Designing a minibinder against TsaE

The starting design is a 67-residue minibinder that lays a strand, its flanking loops and a helix against the tRNA threonylcarbamoyladenosine biosynthesis protein TsaE from Desulfobulbaceae bacterium A2. All structures and binding effects described here, however plausible, are computed and have not been measured.

Target sequence: MSTFSLPDPDRTQAWGMRLGAMLRAGDCLLLTGGLGAGKTTLTQAIALGLGLPADVPVTSPSFSLLHQYPGGRLPLAHLDLYRLSGPADVESSGLLEYLAPGDEVVVVEWPDRLGPYMPPDCLEIVLDIPRGGQGRTVTLVPHGSGWQERLLFVSSLLP

Starting binder sequence: SRLERIAAAMERLVAGSAGLGLRLDFDPDSPYPFSLYFEGPPSPELPAVIREFRRRFREYHDAFRAQ

A model of the two together, with the target as the first chain:
Amino acid sequence: MSTFSLPDPDRTQAWGMRLGAMLRAGDCLLLTGGLGAGKTTLTQAIALGLGLPADVPVTSPSFSLLHQYPGGRLPLAHLDLYRLSGPADVESSGLLEYLAPGDEVVVVEWPDRLGPYMPPDCLEIVLDIPRGGQGRTVTLVPHGSGWQERLLFVSSLLP
Amino acid sequence: SRLERIAAAMERLVAGSAGLGLRLDFDPDSPYPFSLYFEGPPSPELPAVIREFRRRFREYHDAFRAQ
């Protein structure tokens, strides 16, 4: 587990781009944080690091639950579970299939709705807004031995 | 084109599952050409449909990059 600060949006973008550049096929990122914590902004930065053009808008799929982006180094699946009530809804929706090992990078917003279905191999990224509302505090929570080994490298990506 | 054939297969997959409340918006000019909407009640048949849809999207991605 590692905690650090990103003092402004430019630093968040730079870190997210570096993270995206190192992701592997099947990597799953869980983005935790309240409304306005920067989850979708970080997802855009990750998409840039995957090689999507800067003019490609990444928007939260809160209504559709899922947006999929071709064309980067790896395919990107962006899920937003905000509208689901909890694990039963997730299980029955078929969205658990995107948490199984696959060939794309998966980014999940509002992962608390997964409950016991949290994937065993994933990186949880917790975004908090510090008092005063500027920048972000980031906590990295690795799940599975693969991410535990990668955590030091991910922590070293600070701009 | 290969992209068109793969997209058509993905559209047919979802259309064949219309009774499950799954809807696909496909726009080849969009940065996210495939938007899935889950508009019906939960169904035990959805996981297999989504698994195949996910497989086809990887084919689409590969074809997209190759053009």

The binder's second strand lies beside target S64 and L66, and the preceding loop rests near target Y69 and P70. Its second helix runs from an acidic patch (target E97, D103 and E104) to the target loop at P70 to G72. Each round applies one edit to the parent sequence, the best binder design so far.

The first round makes R54→Q. This helix arginine hydrogen-bonds to the backbone of target E97, Y98 and A100 and forms a salt bridge with E104. The predicted effect on binding is negative. Glutamine keeps only the E97 backbone bond, probably because it is too short and lacks the charge to replace the rest.

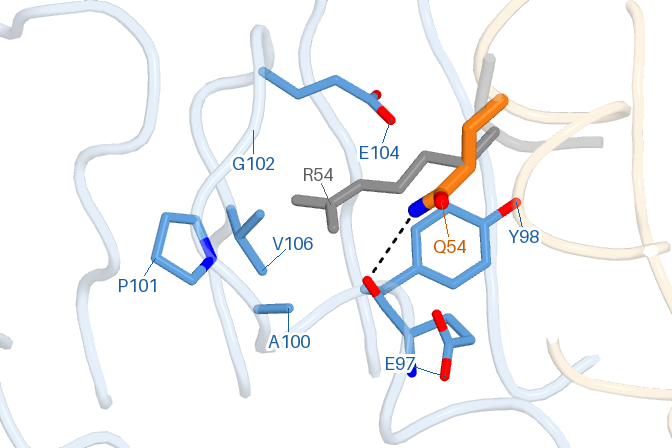
R54→Q near target E97, Y98, A100 and E104, with the old side chain gray, the new one orange and target residues blue. Throughout, dashed lines are the polar contacts of just the one model drawn; the text goes by what most predictions agree on, which may be fewer bonds.

Next is F38→S, at a strand position that rests against target S93 and L95. By the model's reckoning, the variant is a stronger binder than the parent sequence, and it is carried forward. The binder shifts, and S38 forms backbone hydrogen bonds with target L65 and L66. This strand pairing may outweigh the lost hydrophobic contact.

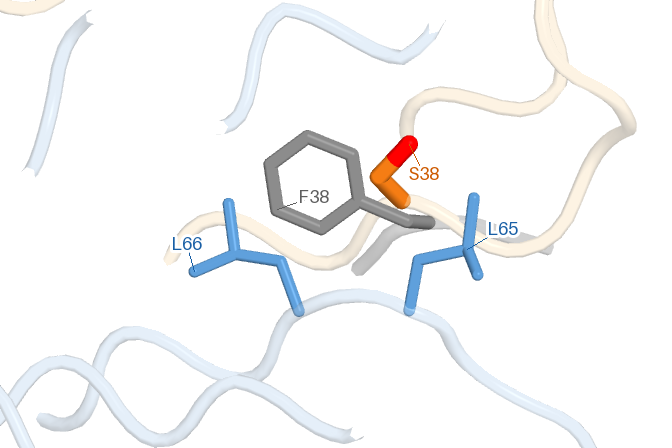
F38→S beside target L65 and L66, with the old binder superposed on the new pose.

R54→Q is then tried in this background, where the arginine still reaches the target E97 backbone and E104. Probably, the edit leaves the binder holding the target far less tightly. Glutamine hydrogen-bonds to target Q68 and E104, but these neutral bonds seem a poor substitute for the salt bridge.

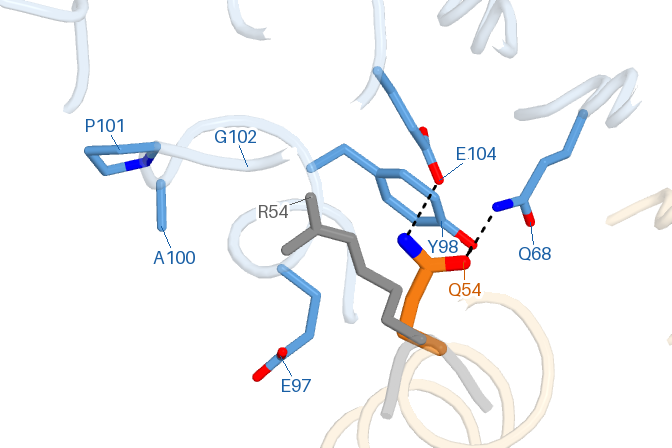
R54→Q among target Q68, E97, Y98 and E104.

The fourth round makes Y37→I, replacing a strand tyrosine that now lies against target H67. The computed effect on binding is positive, and the edit joins the parent sequence. The pose moves again, bringing I37 against target S64 and binder Y32 onto target P53, V56 and Y69. Isoleucine branches at its β-carbon and favors strands, which may help establish this arrangement.

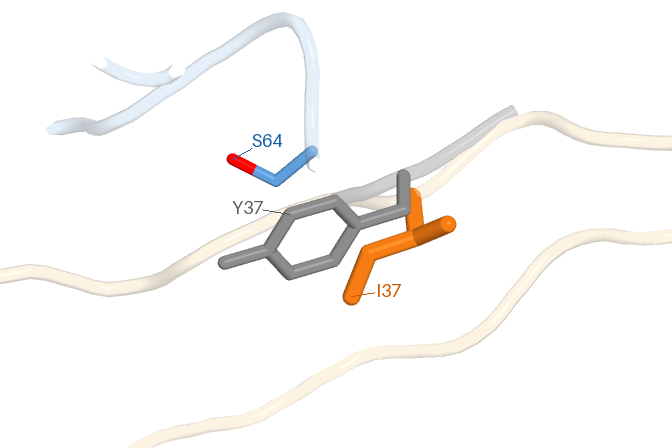
Y37→I beside target S64, with the old binder superposed on the new pose.

Y32→K alters that loop tyrosine, which covers target L52, P53, V56, Y69 and P70. The model rates the variant a far weaker binder than the parent sequence. Lysine finds no lasting contact, suggesting that this largely nonpolar patch needs a broad ring more than a flexible, charged chain.

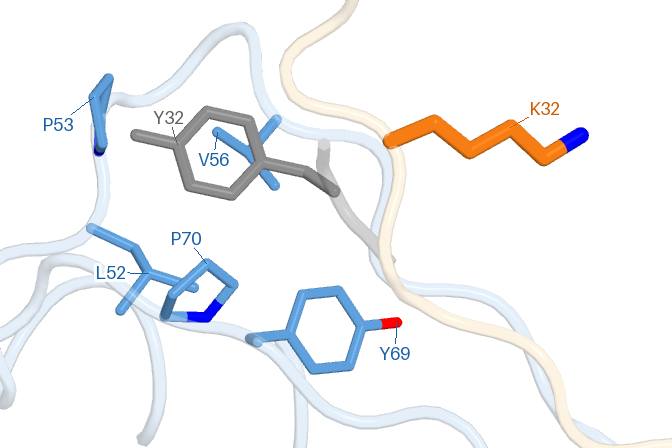
Y32→K near target L52, P53, V56, Y69 and P70.

F57→Q changes a helix phenylalanine that sits against target Q68, Y69, P70 and P75. The edit probably leaves binding much looser. Glutamine only grazes target Q68, and the binder shifts, taking its Y32 away from target P53, V56 and Y69. The phenyl ring appears to help hold the pose.

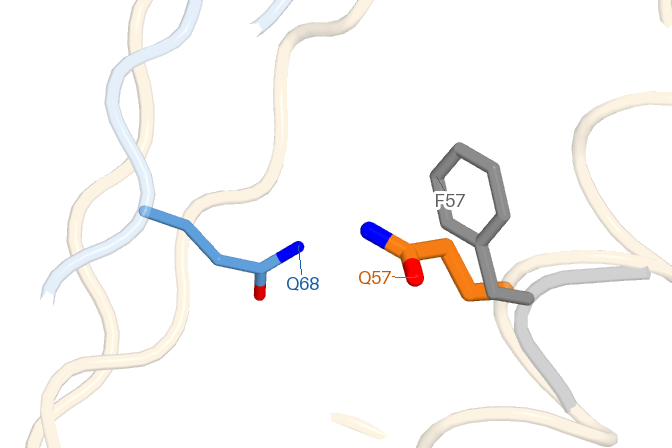
F57→Q near target Q68, with the old binder superposed on the new pose.

The seventh round tries F57→Y at the same site. The predicted effect on binding is strongly negative. Of the four target neighbors, tyrosine keeps only Q68. Aromaticity alone thus seems insufficient, and both replacements may suffer from putting a polar group in a snug, largely nonpolar space.

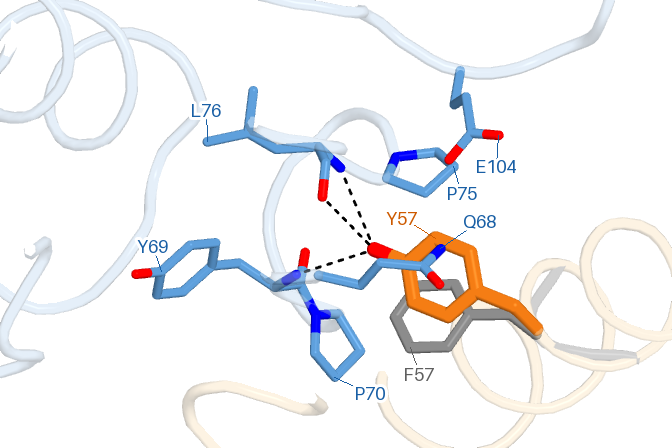
F57→Y among target Q68, Y69, P70 and P75.

P42→E edits a loop proline that touches target S92. By the model's reckoning, the variant is about as good a binder as the parent sequence, which is retained. Glutamate still touches S92 but comes near the like charge of target E91. A flexible side chain in a loop can perhaps tolerate that repulsion.

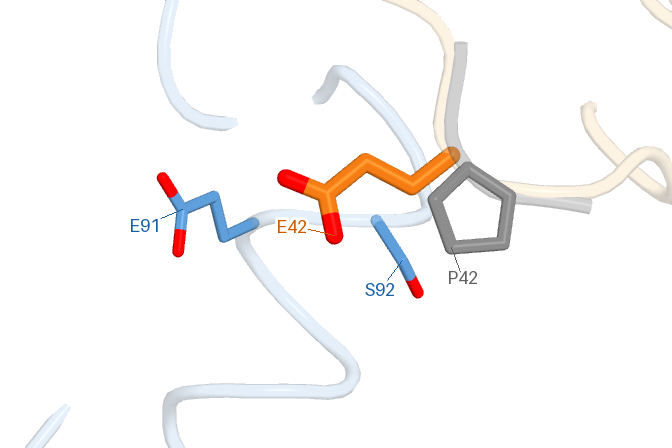
P42→E beside target E91 and S92.

R54→H replaces an arginine that now bonds to the backbone of target E97, A100 and P101 while pairing with E104. Probably, the binder is left holding the target far less tightly. The pose shifts, and histidine hydrogen-bonds to target E97 and E104. Being short and mostly uncharged, it likely cannot bridge the backbone and the acid as arginine does.

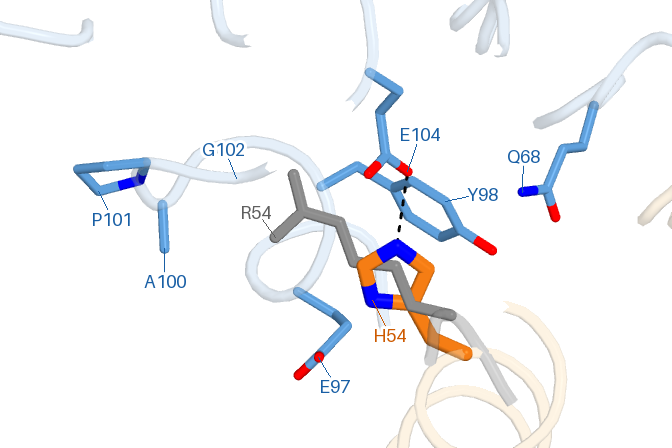
R54→H among target E97, Y98, A100, P101 and E104.

One helical turn further on, R58→Q removes an arginine that touches target P75 and forms a salt bridge and a backbone hydrogen bond with D103. The computed effect on binding is roughly neutral, and the edit is not kept. Glutamine hardly reaches the target, so the original bridge seems to contribute little, perhaps because water competes for it.

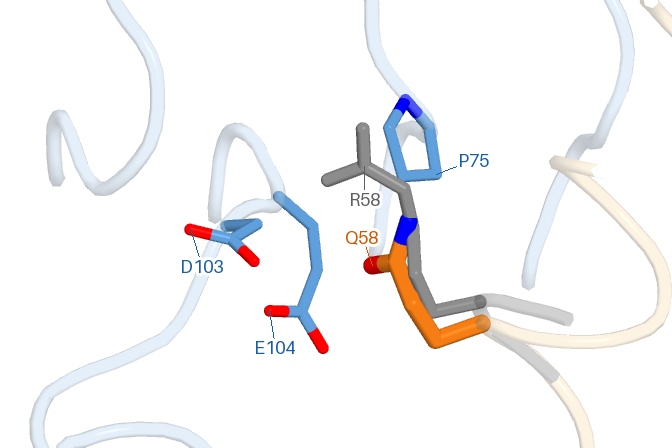
R58→Q near target P75, D103 and E104.

The eleventh round makes S38→Y, where the serine now hydrogen-bonds to the backbone of target S93. The model rates the variant a stronger binder, and it becomes the parent sequence. Tyrosine keeps that bond and lies against target L65, S93 and L95, while its backbone bonds to target S64 and R83. It plausibly combines the packing of the original phenylalanine with the hydroxyl of serine.

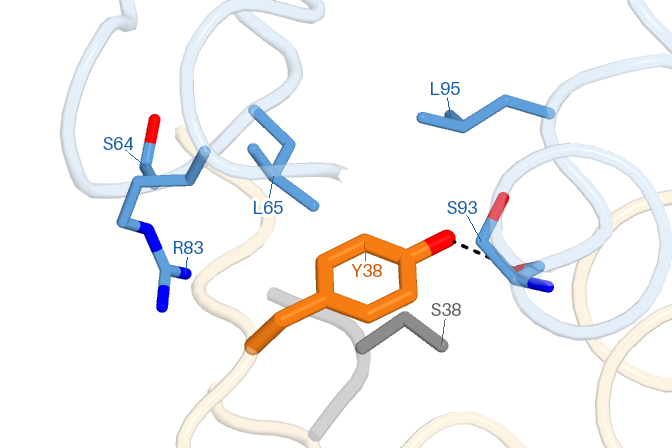
S38→Y among target S64, L65, R83, S93 and L95.

F34→W edits a strand residue that meets the target through a backbone pairing with Q68. The edit probably leaves the binder less tightly bound. That pairing survives, but binder Y38 loses its bonds to target S64 and S93. The larger ring may disturb the strand indirectly, although the contacts do not show how.

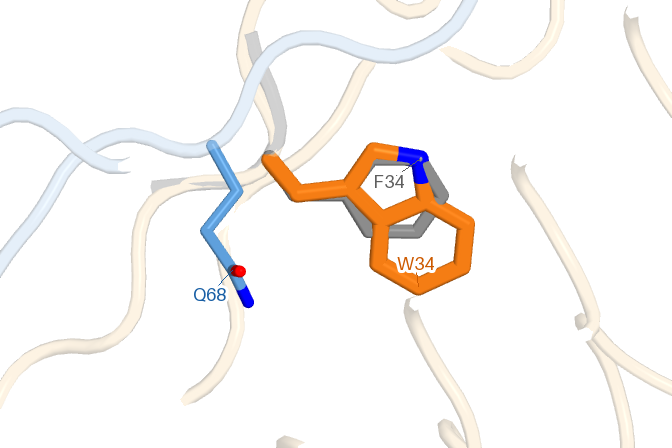
F34→W beside target Q68.

P47→R replaces a helix proline that rests on target G94. The predicted effect on binding is strongly negative. Arginine gains a salt bridge and a backbone hydrogen bond with target E91, but the G94 contact goes and binder Y32 leaves target L52 and P53. A compact residue probably lets the helix sit closer.

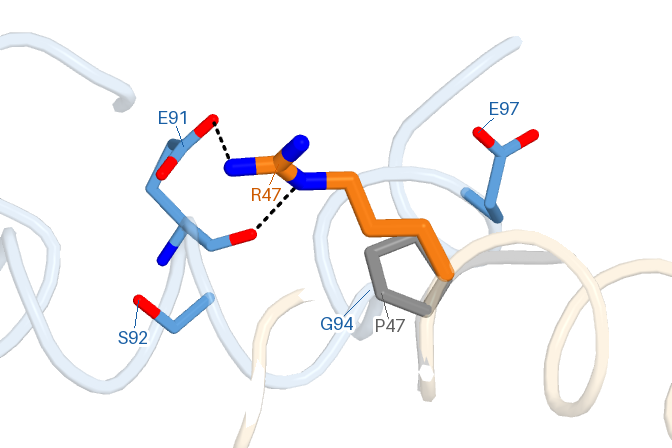
P47→R near target E91, S92, G94 and E97.

The fourteenth round makes R51→K, at a helix arginine that lies against target E97 and forms a salt bridge with it. By the model's reckoning, the variant binds about as well as the parent sequence, which stays unchanged. Lysine keeps the contact without the bridge, suggesting that the charge pairing matters little.

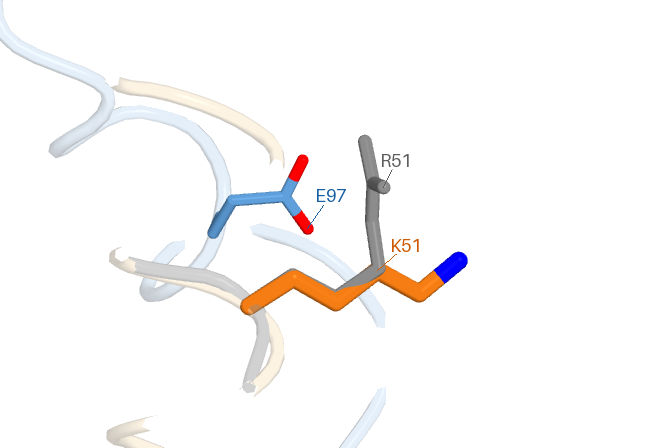
R51→K beside target E97.

R54→E reverses the charge of the arginine that bonds to target E104 and the backbone of E97, A100 and P101. Probably, the edit leaves binding far weaker. The model cannot place this variant on the target with any certainty. Repulsion from target E97 and E104 is a likely cause, along with the loss of arginine's hydrogen-bond donors.

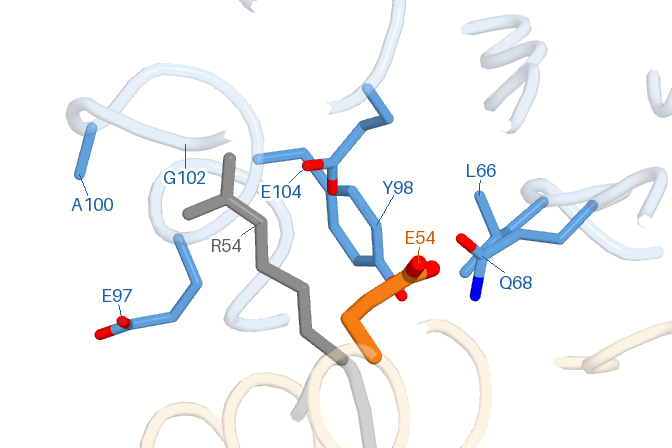
R54→E near target E97, Y98, A100 and E104, with the variant superposed on the earlier pose.

I37→L exchanges the strand isoleucine, now against target F63 and S64, for its isomer. The computed effect on binding is strongly negative. Leucine keeps only S64, and binder Y32 slips off target L52 and P53. Since neither tyrosine nor leucine matches isoleucine here, β-branched shape may matter more than hydrophobicity alone.

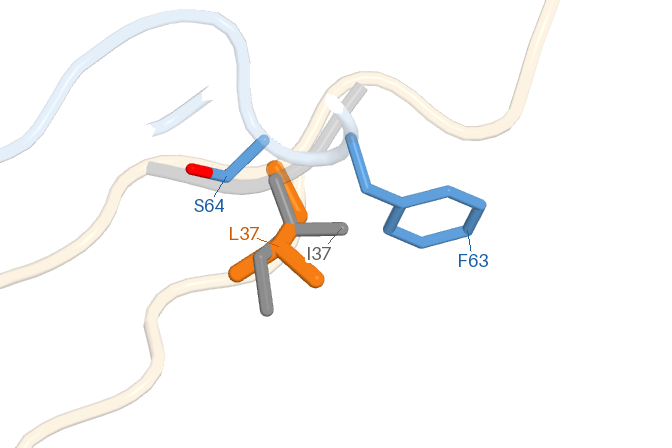
I37→L beside target F63 and S64.

R51→I removes the positive charge paired with target E97. The model finds the variant about as good a binder as the parent sequence, and it is not adopted. Isoleucine still lies against E97, so, as with lysine, simple contact appears to be enough.

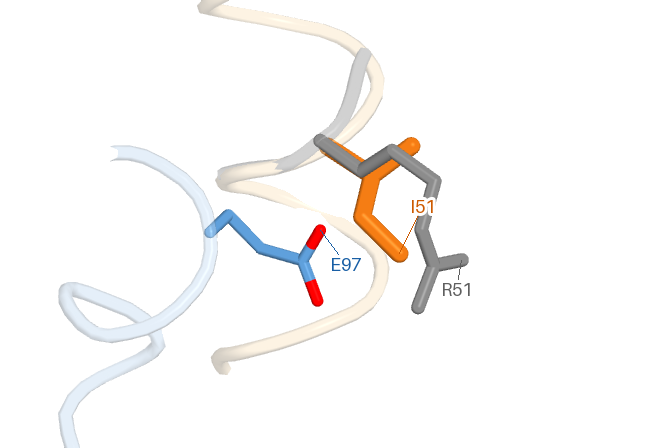
R51→I beside target E97.

The best design overall comes from the eleventh round and differs from the start by Y37→I and F38→Y, the latter reached through serine. It is predicted to bind far better than the starting design, with a confidently modelled interface.

Final binder sequence: SRLERIAAAMERLVAGSAGLGLRLDFDPDSPYPFSLIYEGPPSPELPAVIREFRRRFREYHDAFRAQ

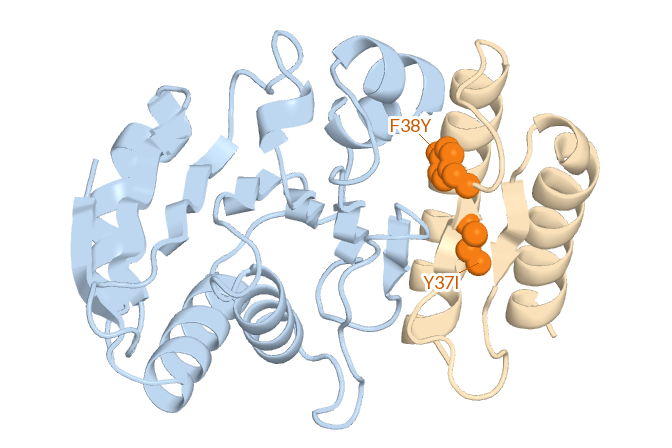
The final complex, with the target pale blue, the binder pale orange and the side chains that differ from the start as orange spheres.

Against TsaE, the predictions favor a binder strand paired with the target backbone at S64, L66 and Q68. That strand does best with β-branched isoleucine at 37, beside target F63, and tyrosine at 38, which both packs and hydrogen-bonds near target S93. The binder's Y32 supplies a ring for the nonpolar patch around target P53 and Y69, F57 supplies one without a polar tip beside target P70, and R54 brings the reach and positive charge to join target E104 and the nearby backbone.

Binder positions 42, 51 and 58 tolerate the edits tried, so not every salt bridge needs preserving. The predictions weigh against lysine at 32, tryptophan at 34, leucine at 37, arginine in place of compact P47, polar groups at 57, and shorter or acidic side chains at 54.